The surface that the binder covers on this target, a nucleotidyltransferase family protein from Desulfonatronovibrio magnus, is a mixed one: greasy side chains lie beside clusters of acidic and basic ones. Every structure and every outcome described here is computed; nothing has been measured in a laboratory.

Target sequence: MEREHLLTVLREQKPYLRTRFNINKIGLFGSHAKGLADDSSDIDVVVELNSPLGFKFMELCEYLEDVLGGKVDVLTSDGVKQIRLPEIADSIEKETTYV

Starting binder, a 78-residue minibinder: QRRRRLRRAARRLRRHLRRLRRSPGDPFIVHKVVNFLANLGGPADAEFIRIRTAADDVEALERILREFIEQLEAELRR

In silico complex, binder last:
């Protein structure tokens, strides 16, 4: 799946994601954000939550898989900020394209 | 509806376990697993600390994954 298609879908879904899941920001990172992905690559997404979702986090993951058409890994921006290995956090932040 | 959500959660945890086993030295995979568990496991401070500490110990992270899977599967059998 191509990078620009994924970004377009995420952009289109942003109002629903904000309403249903209280998401403030959403972005693409990893191989798809770098344009290096193939059809078997997982889609890596970062979300900024205004409040914790709890088990609704699983619903968010499933929704994103449905609309993006592939397997999705979802990270929260709070989780990225709490990474104790700065090089990992920096890499994710540098690679993320927000919509 | 609840049983379907538990089954899907268990499947996603098993996928994370497979990925961790295939690439235990990949810090991005380790962090993806840690972040997922922290968001799924809820707000308990001791559990959150245990999950985040396991980012430095892949075998501990794998054990935590197995514990979550066992909890969900036991719930499905009730």
């Amino acid at each position: 799946m191509e990078r620009e298609h994924l970004l377009t879908v995420l952009r289109e879904q942003k109002p629903y994601l904000r309403t249903r899941f209280n998401i403030n920001k959403i972005g693409l990172f990893g191989s798809h954000a770098k344009g290096l992905a193939d059809d078997s690559s997982d889609i890596d997404v970062v979300v900024e939550l205004n409040s914790p979702l709890g088990f609704k986090f699983m619903e968010l993951c499933e929704y994103l898989e449905d609309v993006l058409g592939g397997k999705v890994d979802v990270l929260t921006s709070d989780g990225v900020k709490q990474i104790r290995l700065p090089e990992i956090a920096d890499s994710i932040e540098k690679e993320t394209t927000y919509v | 509806q609840r049983r379907r959500r538990l089954r899907r959660a268990a499947r996603r945890l098993r996928r994370h376990l497979r990925r961790l086993r295939r690439s235990p030295g990949d810090p991005f995979i380790v962090h993806k697993v840690v972040n997922f568990l922290a968001n799924l496991g809820g707000p308990a401070d001791a559990e959150f600390i245990r999950i985040r500490t396991a980012a430095d110990d892949v075998e501990a992270l794998e054990r935590i994954l197995r514990e979550f899977i066992e909890q969900l599967e036991a719930e499905l059998r009730r």

On the target, Phe55, Phe57 and Met58 form a greasy patch, with Glu59, Glu62 and Glu65 near it. Asp42, Asp44 and Asp73 make an acidic cluster that also contains the basic Lys71. Further along lie Leu75 and Thr76, then Ile83, Arg84, Ile88 and Ile92. The binder meets this surface mainly with its first two helices, while its third helix and the loop after it reach target Gln82 and Arg84. The starting design is the first baseline.

## Trial 1: Arg8Ser/Arg19Lys/His31Arg

These three mutations, spread over helices 1 and 2, leave predicted affinity essentially unchanged, and the baseline stays as it was. Arg8 pairs its charge with target Glu62; Ser8 keeps a hydrogen bond there instead. Lys19 holds the same salt bridges to target Asp42 and Asp73 that Arg19 makes. On helix 2, His31 lies against target Ile83, and Arg31 covers Ile88 as well. The likely reason for the even result is that the replacements preserve most of the polar contacts.

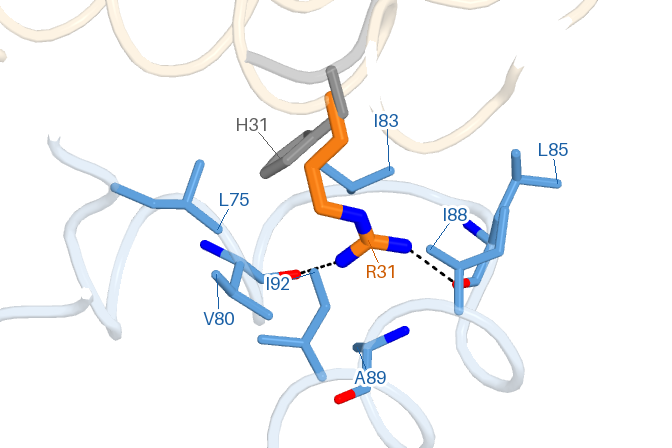
His31Arg in the binder, with target Ile83, Leu85 and Ile88 among the residues drawn; the old side chain is gray, the new one orange and the target's residues blue. Here and below, any dashes link polar atoms that lie close in one sampled model; the discussion ignores those that don't recur across predictions.

## Trial 2: Arg12Lys/Phe28Val/Phe48Thr/Arg52Lys

Predicted binding is again unchanged with this set, and the starting design remains the baseline. Lys12 reproduces every contact of Arg12: it lies against target Met58, forms a salt bridge with Glu65 and hydrogen-bonds to the backbone of Val72. Lys52 likewise keeps the hydrogen bond to target Gln82. Val28 still meets Ile88 but loses Ile92, and position 48 has no steady contact before or after. Lysine probably serves at 12 and 52 because it carries the same positive charge as arginine.

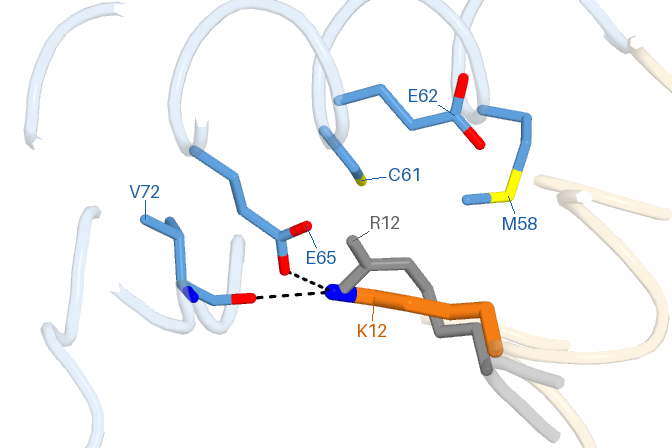
Arg12Lys in the binder, facing target Met58, Glu65 and Val72.

## Trial 3: Ala9Trp/Arg15Met/Thr53Gln

The modelled interface holds level with the baseline here, so nothing is carried forward. On helix 1, Trp9 covers target Phe55 as well as the Met58 that Ala9 already meets. Met15 gives up a good deal: Arg15 has salt bridges to target Glu65 and Asp73 and a hydrogen bond to the backbone of Val72, whereas Met15 only grazes Lys71. Position 53, on helix 3, loses a slight contact with Arg84. The larger aromatic surface at 9 may offset the charge lost at 15, though the trial cannot separate them.

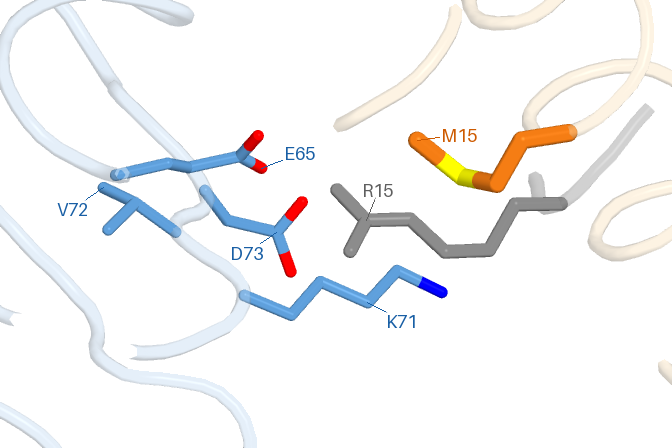
Arg15Met in the binder, beside target Glu65, Lys71, Val72 and Asp73.

## Trial 4: Asn39Ser/Arg52Asn

Predicted affinity falls with this pair, and the baseline stays. In the baseline, Asn39 on helix 2 rests against target Phe57, and Arg52 on helix 3 hydrogen-bonds to Gln82. The model does not commit to a placement for the mutant, so its new contacts cannot be read. Both new side chains are smaller than the old ones, which may leave less to cover Phe57 and reach Gln82, but the two effects are not separated.

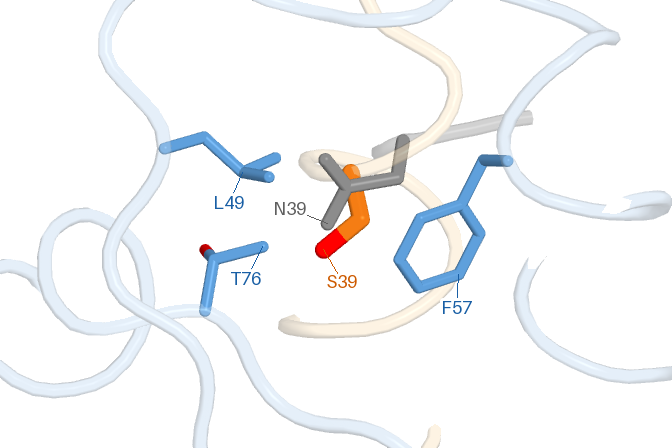
Asn39Ser in the binder, near target Leu49, Phe57 and Thr76.

## Trial 5: Arg12Met/Arg15Trp/Phe36His

Predicted binding is reduced, and the starting design is still the baseline. Arg12 and Arg15 each form a salt bridge with target Glu65 and a hydrogen bond to the backbone of Val72, and Arg15 also pairs with Asp73. Phe36, on helix 2, covers target Phe57 and Met58. The mutant's placement is too uncertain to show what replaces these contacts. Two positive charges facing acidic residues disappear together, a plausible cost; yet Trial 3 removes the one at 15 without a predicted loss, and His36 may contribute too.

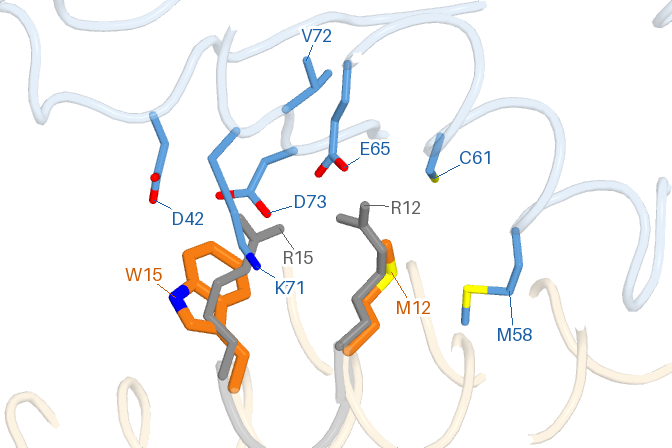
Arg12Met/Arg15Trp in the binder, with target Asp42, Met58, Glu65 and Asp73 among the residues drawn.

## Trial 6: Arg5Leu/Phe28Arg

Predicted affinity rises by a large margin, and this double mutant becomes the new baseline. Arg5, on helix 1, lies against target Phe55 alone; Leu5 spreads over Phe55, Met58, Glu59 and Glu62. At the start of helix 2, Phe28 covers Ile88 and Ile92, while Arg28 only brushes Ile88. Arg12 also gains a salt bridge with Glu62. An uncharged, greasy side chain suits Phe55 and Met58, so Leu5 is the likelier contributor, although no variant isolates it from Arg28.

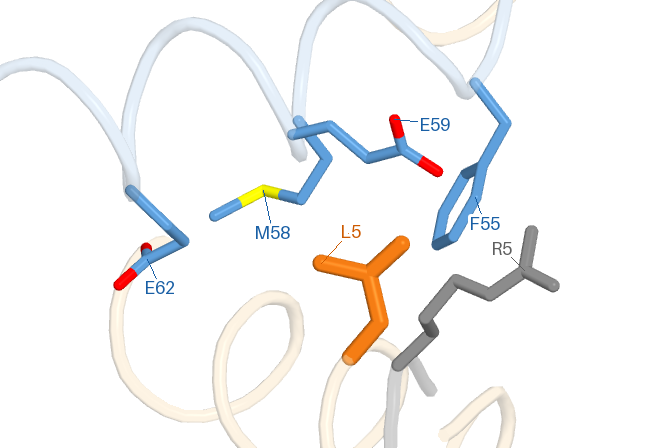
Arg5Leu in the binder, over target Phe55, Met58, Glu59 and Glu62.

## Trial 7: Leu5Ala/Ala9Ser/Lys32His/Thr53Ala

Against the new baseline, these four mutations make predicted affinity much lower, and they are dropped. Leu5 and Ala9 both lie against target Phe55 and Met58. Lys32, on helix 2, has salt bridges to Asp44 and Asp73 and rests against Leu75, while Thr53 makes only slight contact with Arg84. No reliable placement emerges for the mutant. Alanine is smaller than leucine and offers Phe55 less greasy surface, which may be part of the loss, but four changes arrive together.

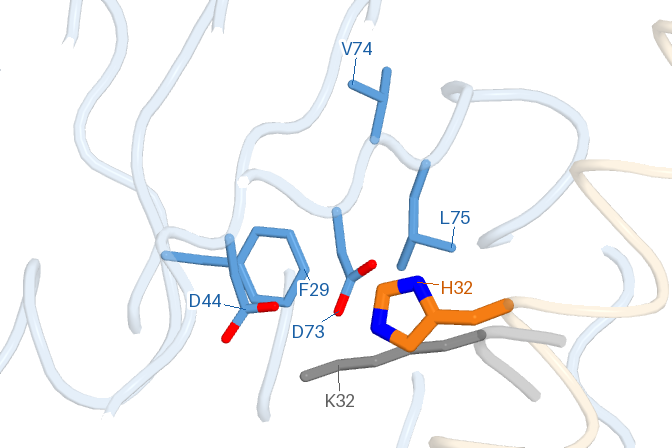
Lys32His in the binder, near target Asp44, Asp73 and Leu75.

## Trial 8: His16Tyr/Thr53Arg/Ala55Glu

The modelled interface improves, and this design is carried forward as the baseline. On helix 1, His16 hardly meets target Asp73, whereas Tyr16 hydrogen-bonds to it. On helix 3, Ala55 has no steady contact, but the side chain of Glu55 hydrogen-bonds to the backbone of Arg84 and lies along that residue. Arg53 loses the slight contact of Thr53. An acidic side chain is a sensible neighbor for the basic Arg84, though the gain cannot be divided between Tyr16 and Glu55.

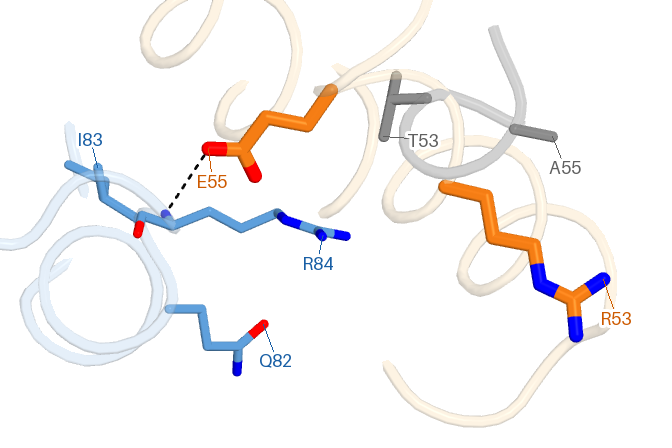
Thr53Arg/Ala55Glu in the binder, beside target Gln82, Ile83 and Arg84, with the old binder laid onto the new pose.

## Trial 9: Leu5Ile/Arg12Tyr/His31Val/Lys32Ile

This set scarcely moves predicted affinity, and the baseline remains the Trial 8 design. Ile5 keeps target Phe55 but not Glu59 or Glu62. Tyr12 trades salt bridges with Glu62 and Glu65 for a hydrogen bond to Glu65 and contact with Met58, Cys61 and Glu62. Val31 retains Ile83 and loses Ile88. Ile32 gives up the salt bridges to Asp44 and Asp73 while still lying against Asp73 and Leu75. The greasy contacts that persist may balance the lost charge pairs.

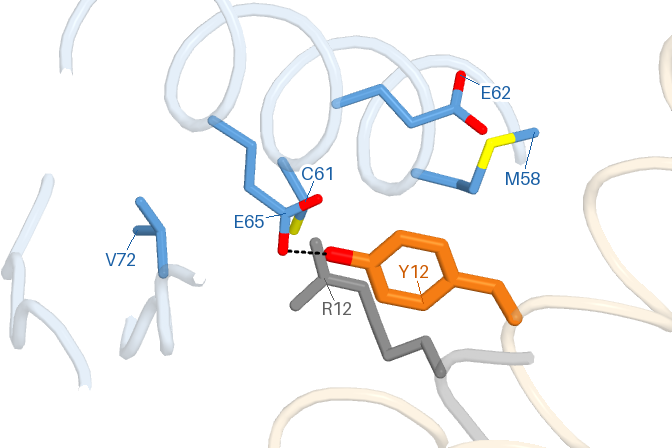
Arg12Tyr in the binder, facing target Met58, Cys61, Glu62, Glu65 and Val72.

## Trial 10: Arg8Gln/Phe36Arg/Asp56Asn

Predicted binding is greatly reduced, so the baseline is kept. Arg8 forms salt bridges with target Glu62 and Asp66, Phe36 covers Phe57, Met58 and Cys61, and Asp56, in the loop after helix 3, pairs with Arg84. The mutant's placement is not settled enough to compare contact by contact. A charged arginine is a poor match for the greasy surroundings of Phe36, which probably counts against it, but the changes at 8 and 56 also remove charges and may share the loss.

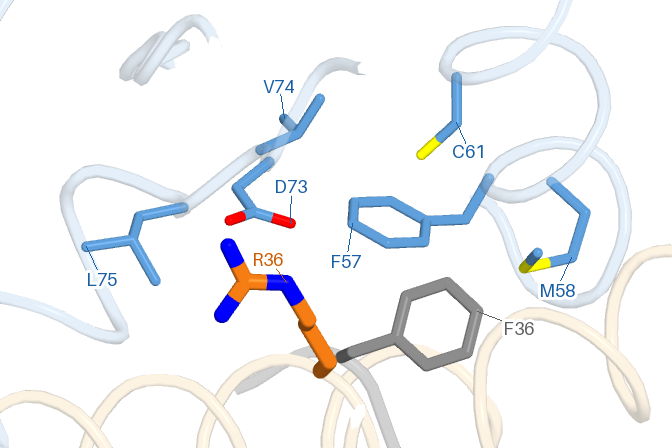
Phe36Arg in the binder, near target Phe57, Met58 and Cys61.

## Trial 11: Arg15Asp/Arg19Met

With this pair on helix 1, predicted affinity is lower than the baseline's, and neither mutation is kept. Arg15 forms a salt bridge with target Asp42 and sits near the like-charged Lys71. Asp15 reverses the arrangement, pairing with Lys71 and losing Asp42. Met19 has no steady contact where Arg19 has salt bridges to Asp42 and Asp73. The likely cost is the loss of positive charge facing two aspartates, which the new pairing with Lys71 does not make up.

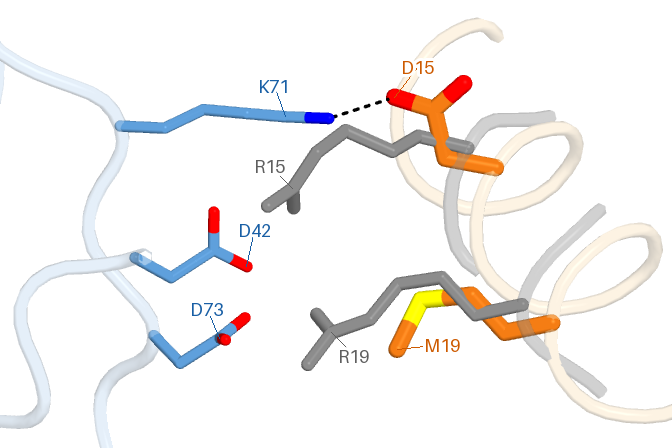
Arg15Asp/Arg19Met in the binder, beside target Asp42, Lys71 and Asp73.

## Trial 12: Leu5Asp/Phe36His/Pro43Ser/Asp56Gln

The modelled interface deteriorates, and the Trial 8 design stays the baseline. Asp5 still meets target Phe55 but now sits near Glu59, another negative charge. His36 keeps Phe57 and Met58 and loses Cys61. Gln56 lies against Arg84 without the salt bridge that Asp56 makes, and position 43 has no steady contact either way. Placing an acid at 5, beside greasy and acidic neighbors, is a probable fault, though the other changes could add to it.

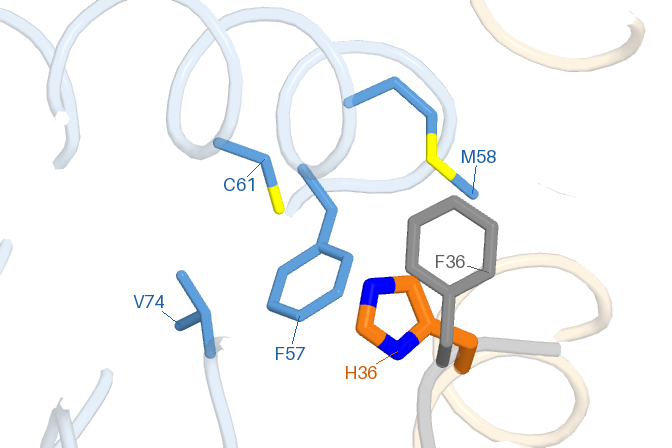
Phe36His in the binder, with target Phe57, Met58, Cys61 and Val74.

## Trial 13: Arg8Ile/Arg12Glu/Glu55Asp

Predicted affinity falls again, leaving the baseline in place. Ile8 lies against target Met58 and Glu62 but forfeits the salt bridges to Glu62 and Asp66. Glu12 keeps Met58, loses its salt bridges and sits near the like-charged Glu65. Asp55 still rests against Arg84 without the hydrogen bond to its backbone, perhaps because aspartate is shorter than glutamate. Which of the three changes matters most is not resolved.

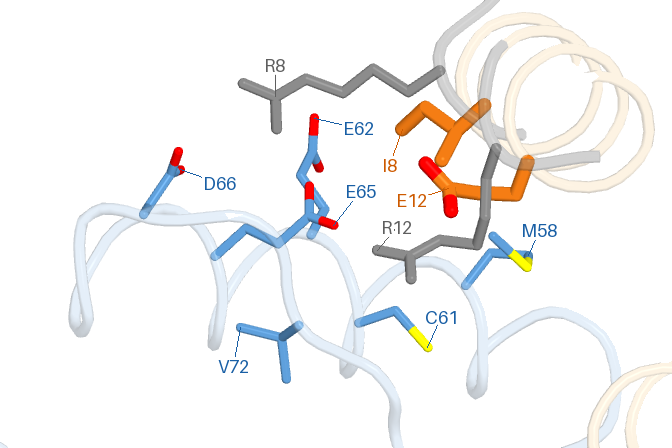
Arg8Ile/Arg12Glu in the binder, with target Met58, Glu62, Glu65 and Asp66 among the residues drawn.

## Trial 14: Arg8Leu/Arg12Glu/His31Ala/Asn39Val

Predicted binding is improved, and this design becomes the baseline. Leu8 exchanges the salt bridges to target Glu62 and Asp66 for contact with Met58. Glu12 recurs from Trial 13, but here it forms a salt bridge with Lys71, despite lying near Asp73. Ala31 keeps Ile83 and drops Ile88, and Val39 covers Phe57 as Asn39 does. Elsewhere, Arg4 gains a salt bridge with Glu62. Greasy side chains at 8 and 39 suit Met58 and Phe57, a likely but unisolated source of the gain.

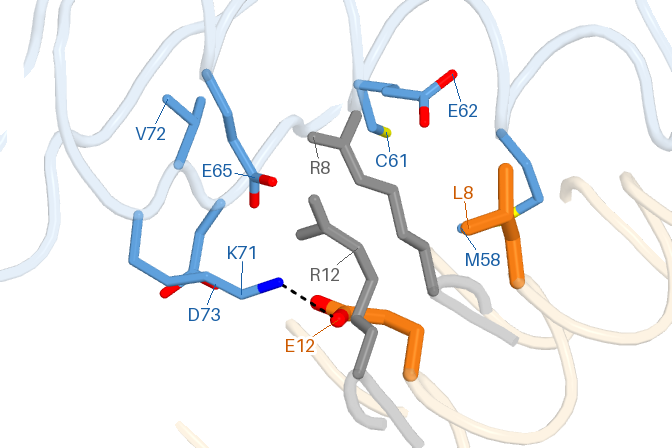
Arg8Leu/Arg12Glu in the binder, with target Met58, Glu62, Lys71 and Asp73 among the residues drawn.

## Trial 15: Leu6Val/Leu40Val/Ala44Ser/Ile49Glu

Predicted affinity rises once more, and the baseline moves to this design. Val6 keeps the contact of Leu6 with target Phe55, and Val40 meets Phe57 as well as Phe55. Positions 44 and 49 have no steady target contact before or after. Arg2 now reaches Phe55, and Asn35 adds a hydrogen bond to the backbone of Val74. These modest shifts explain the improvement only in part.

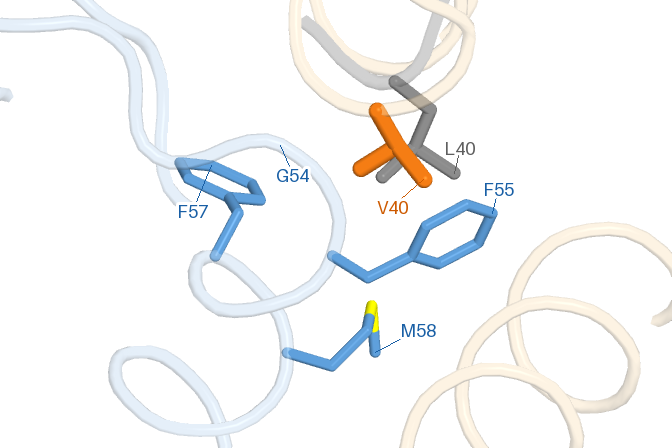
Leu40Val in the binder, near target Gly54, Phe55, Phe57 and Met58.

## Trial 16: Lys32Arg/Phe36Gln/Glu55Gln

This set makes predicted affinity far lower, and the baseline is unchanged. Lys32 pairs with target Asp44 and Asp73, Phe36 covers Phe57 and Met58, and Glu55 hydrogen-bonds to the backbone of Arg84. The model gives no dependable placement for the mutant. Arg32 retains the positive charge, so suspicion falls more on Gln36, a polar side chain on a greasy patch, or on Gln55, which lacks glutamate's charge; the trial cannot choose between them.

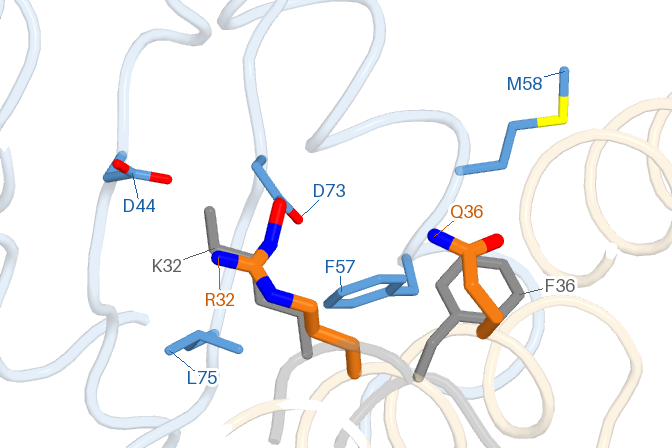
Lys32Arg/Phe36Gln in the binder, facing target Asp44, Phe57, Met58 and Asp73.

## Trial 17: Asn35Asp/Phe36Gly/Arg53His/Glu55Ser

Predicted binding is much reduced, and the Trial 15 design remains the baseline. Asp35 keeps its hydrogen bonds to target Thr76 but loses the one to the backbone of Val74. Gly36 just grazes Phe57 and leaves Met58 uncovered. Ser55 hydrogen-bonds to Arg84 through its own backbone and no longer lies against it, while His53 has no steady contact. Glycine has no side chain to fill the place of Phe36, a probable part of the loss.

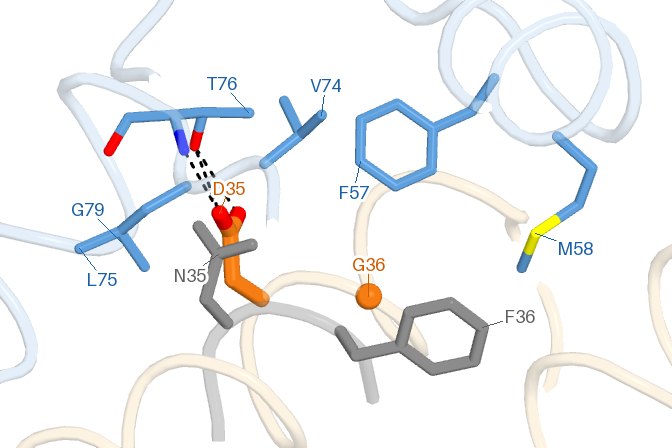
Asn35Asp/Phe36Gly in the binder, with target Phe57, Met58, Leu75 and Thr76 among the residues drawn.

## The overall best

The best design is the one from Trial 15, whose predicted affinity is far higher than that of the starting design.

Final binder sequence: QRRRLVRLAARELRRYLRRLRRSPGDPRIVAKVVNFLAVVGGPSDAEFERIRRAEDDVEALERILREFIEQLEAELRR

In its model, Arg28 hydrogen-bonds to target Ser91 and forms a salt bridge with Glu95, contacts not seen when that mutation first appears.

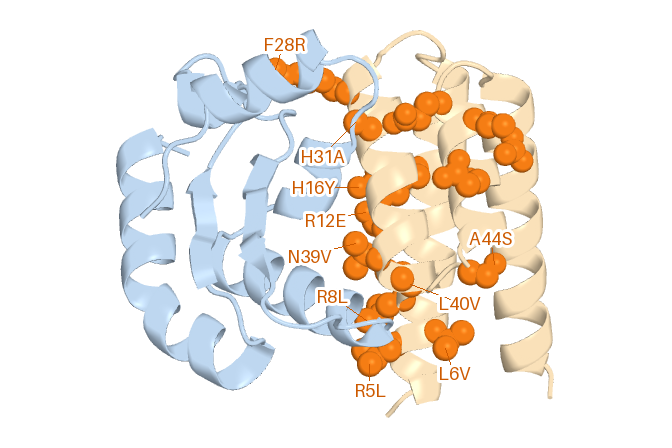
The whole final complex, with the target pale blue, the binder pale orange and the side chains that differ from the start shown as orange spheres.

## What this target wants from a binder

The predictions favor a greasy core over target Phe55, Phe57 and Met58. Binder position 36 wants phenylalanine: histidine, arginine, glutamine and glycine all appear only in sets that lose predicted affinity, though never alone. Position 5 favors leucine, and isoleucine is tolerated in company; alanine and aspartate occur in losing sets. Leucine at 8 and valine at 39 and 40 belong to improved designs, but isoleucine at 8 does not.

Around the acidic cluster, positive charge at 15 and 19 is the safer choice. Lysine replaces arginine at 19 without a predicted penalty, and methionine at 15 is tolerated once. Lysine at 32 makes good charge pairs, yet isoleucine there does no evident harm in its set. Position 12 is adaptable: arginine, lysine, tyrosine and glutamate can all serve, depending on their neighbors.

Near target Arg84, the predictions favor glutamate at 55 and aspartate at 56. Their replacements in later trials all fall in losing sets, again with other changes. Tyrosine at 16, which reaches Asp73, is also worth keeping.

The things to avoid are polar, charged or missing side chains over the greasy patch, an acid at position 5, and the loss of several charge pairs at once. Because the mutations came in groups, these are preferences to test singly, not settled rules.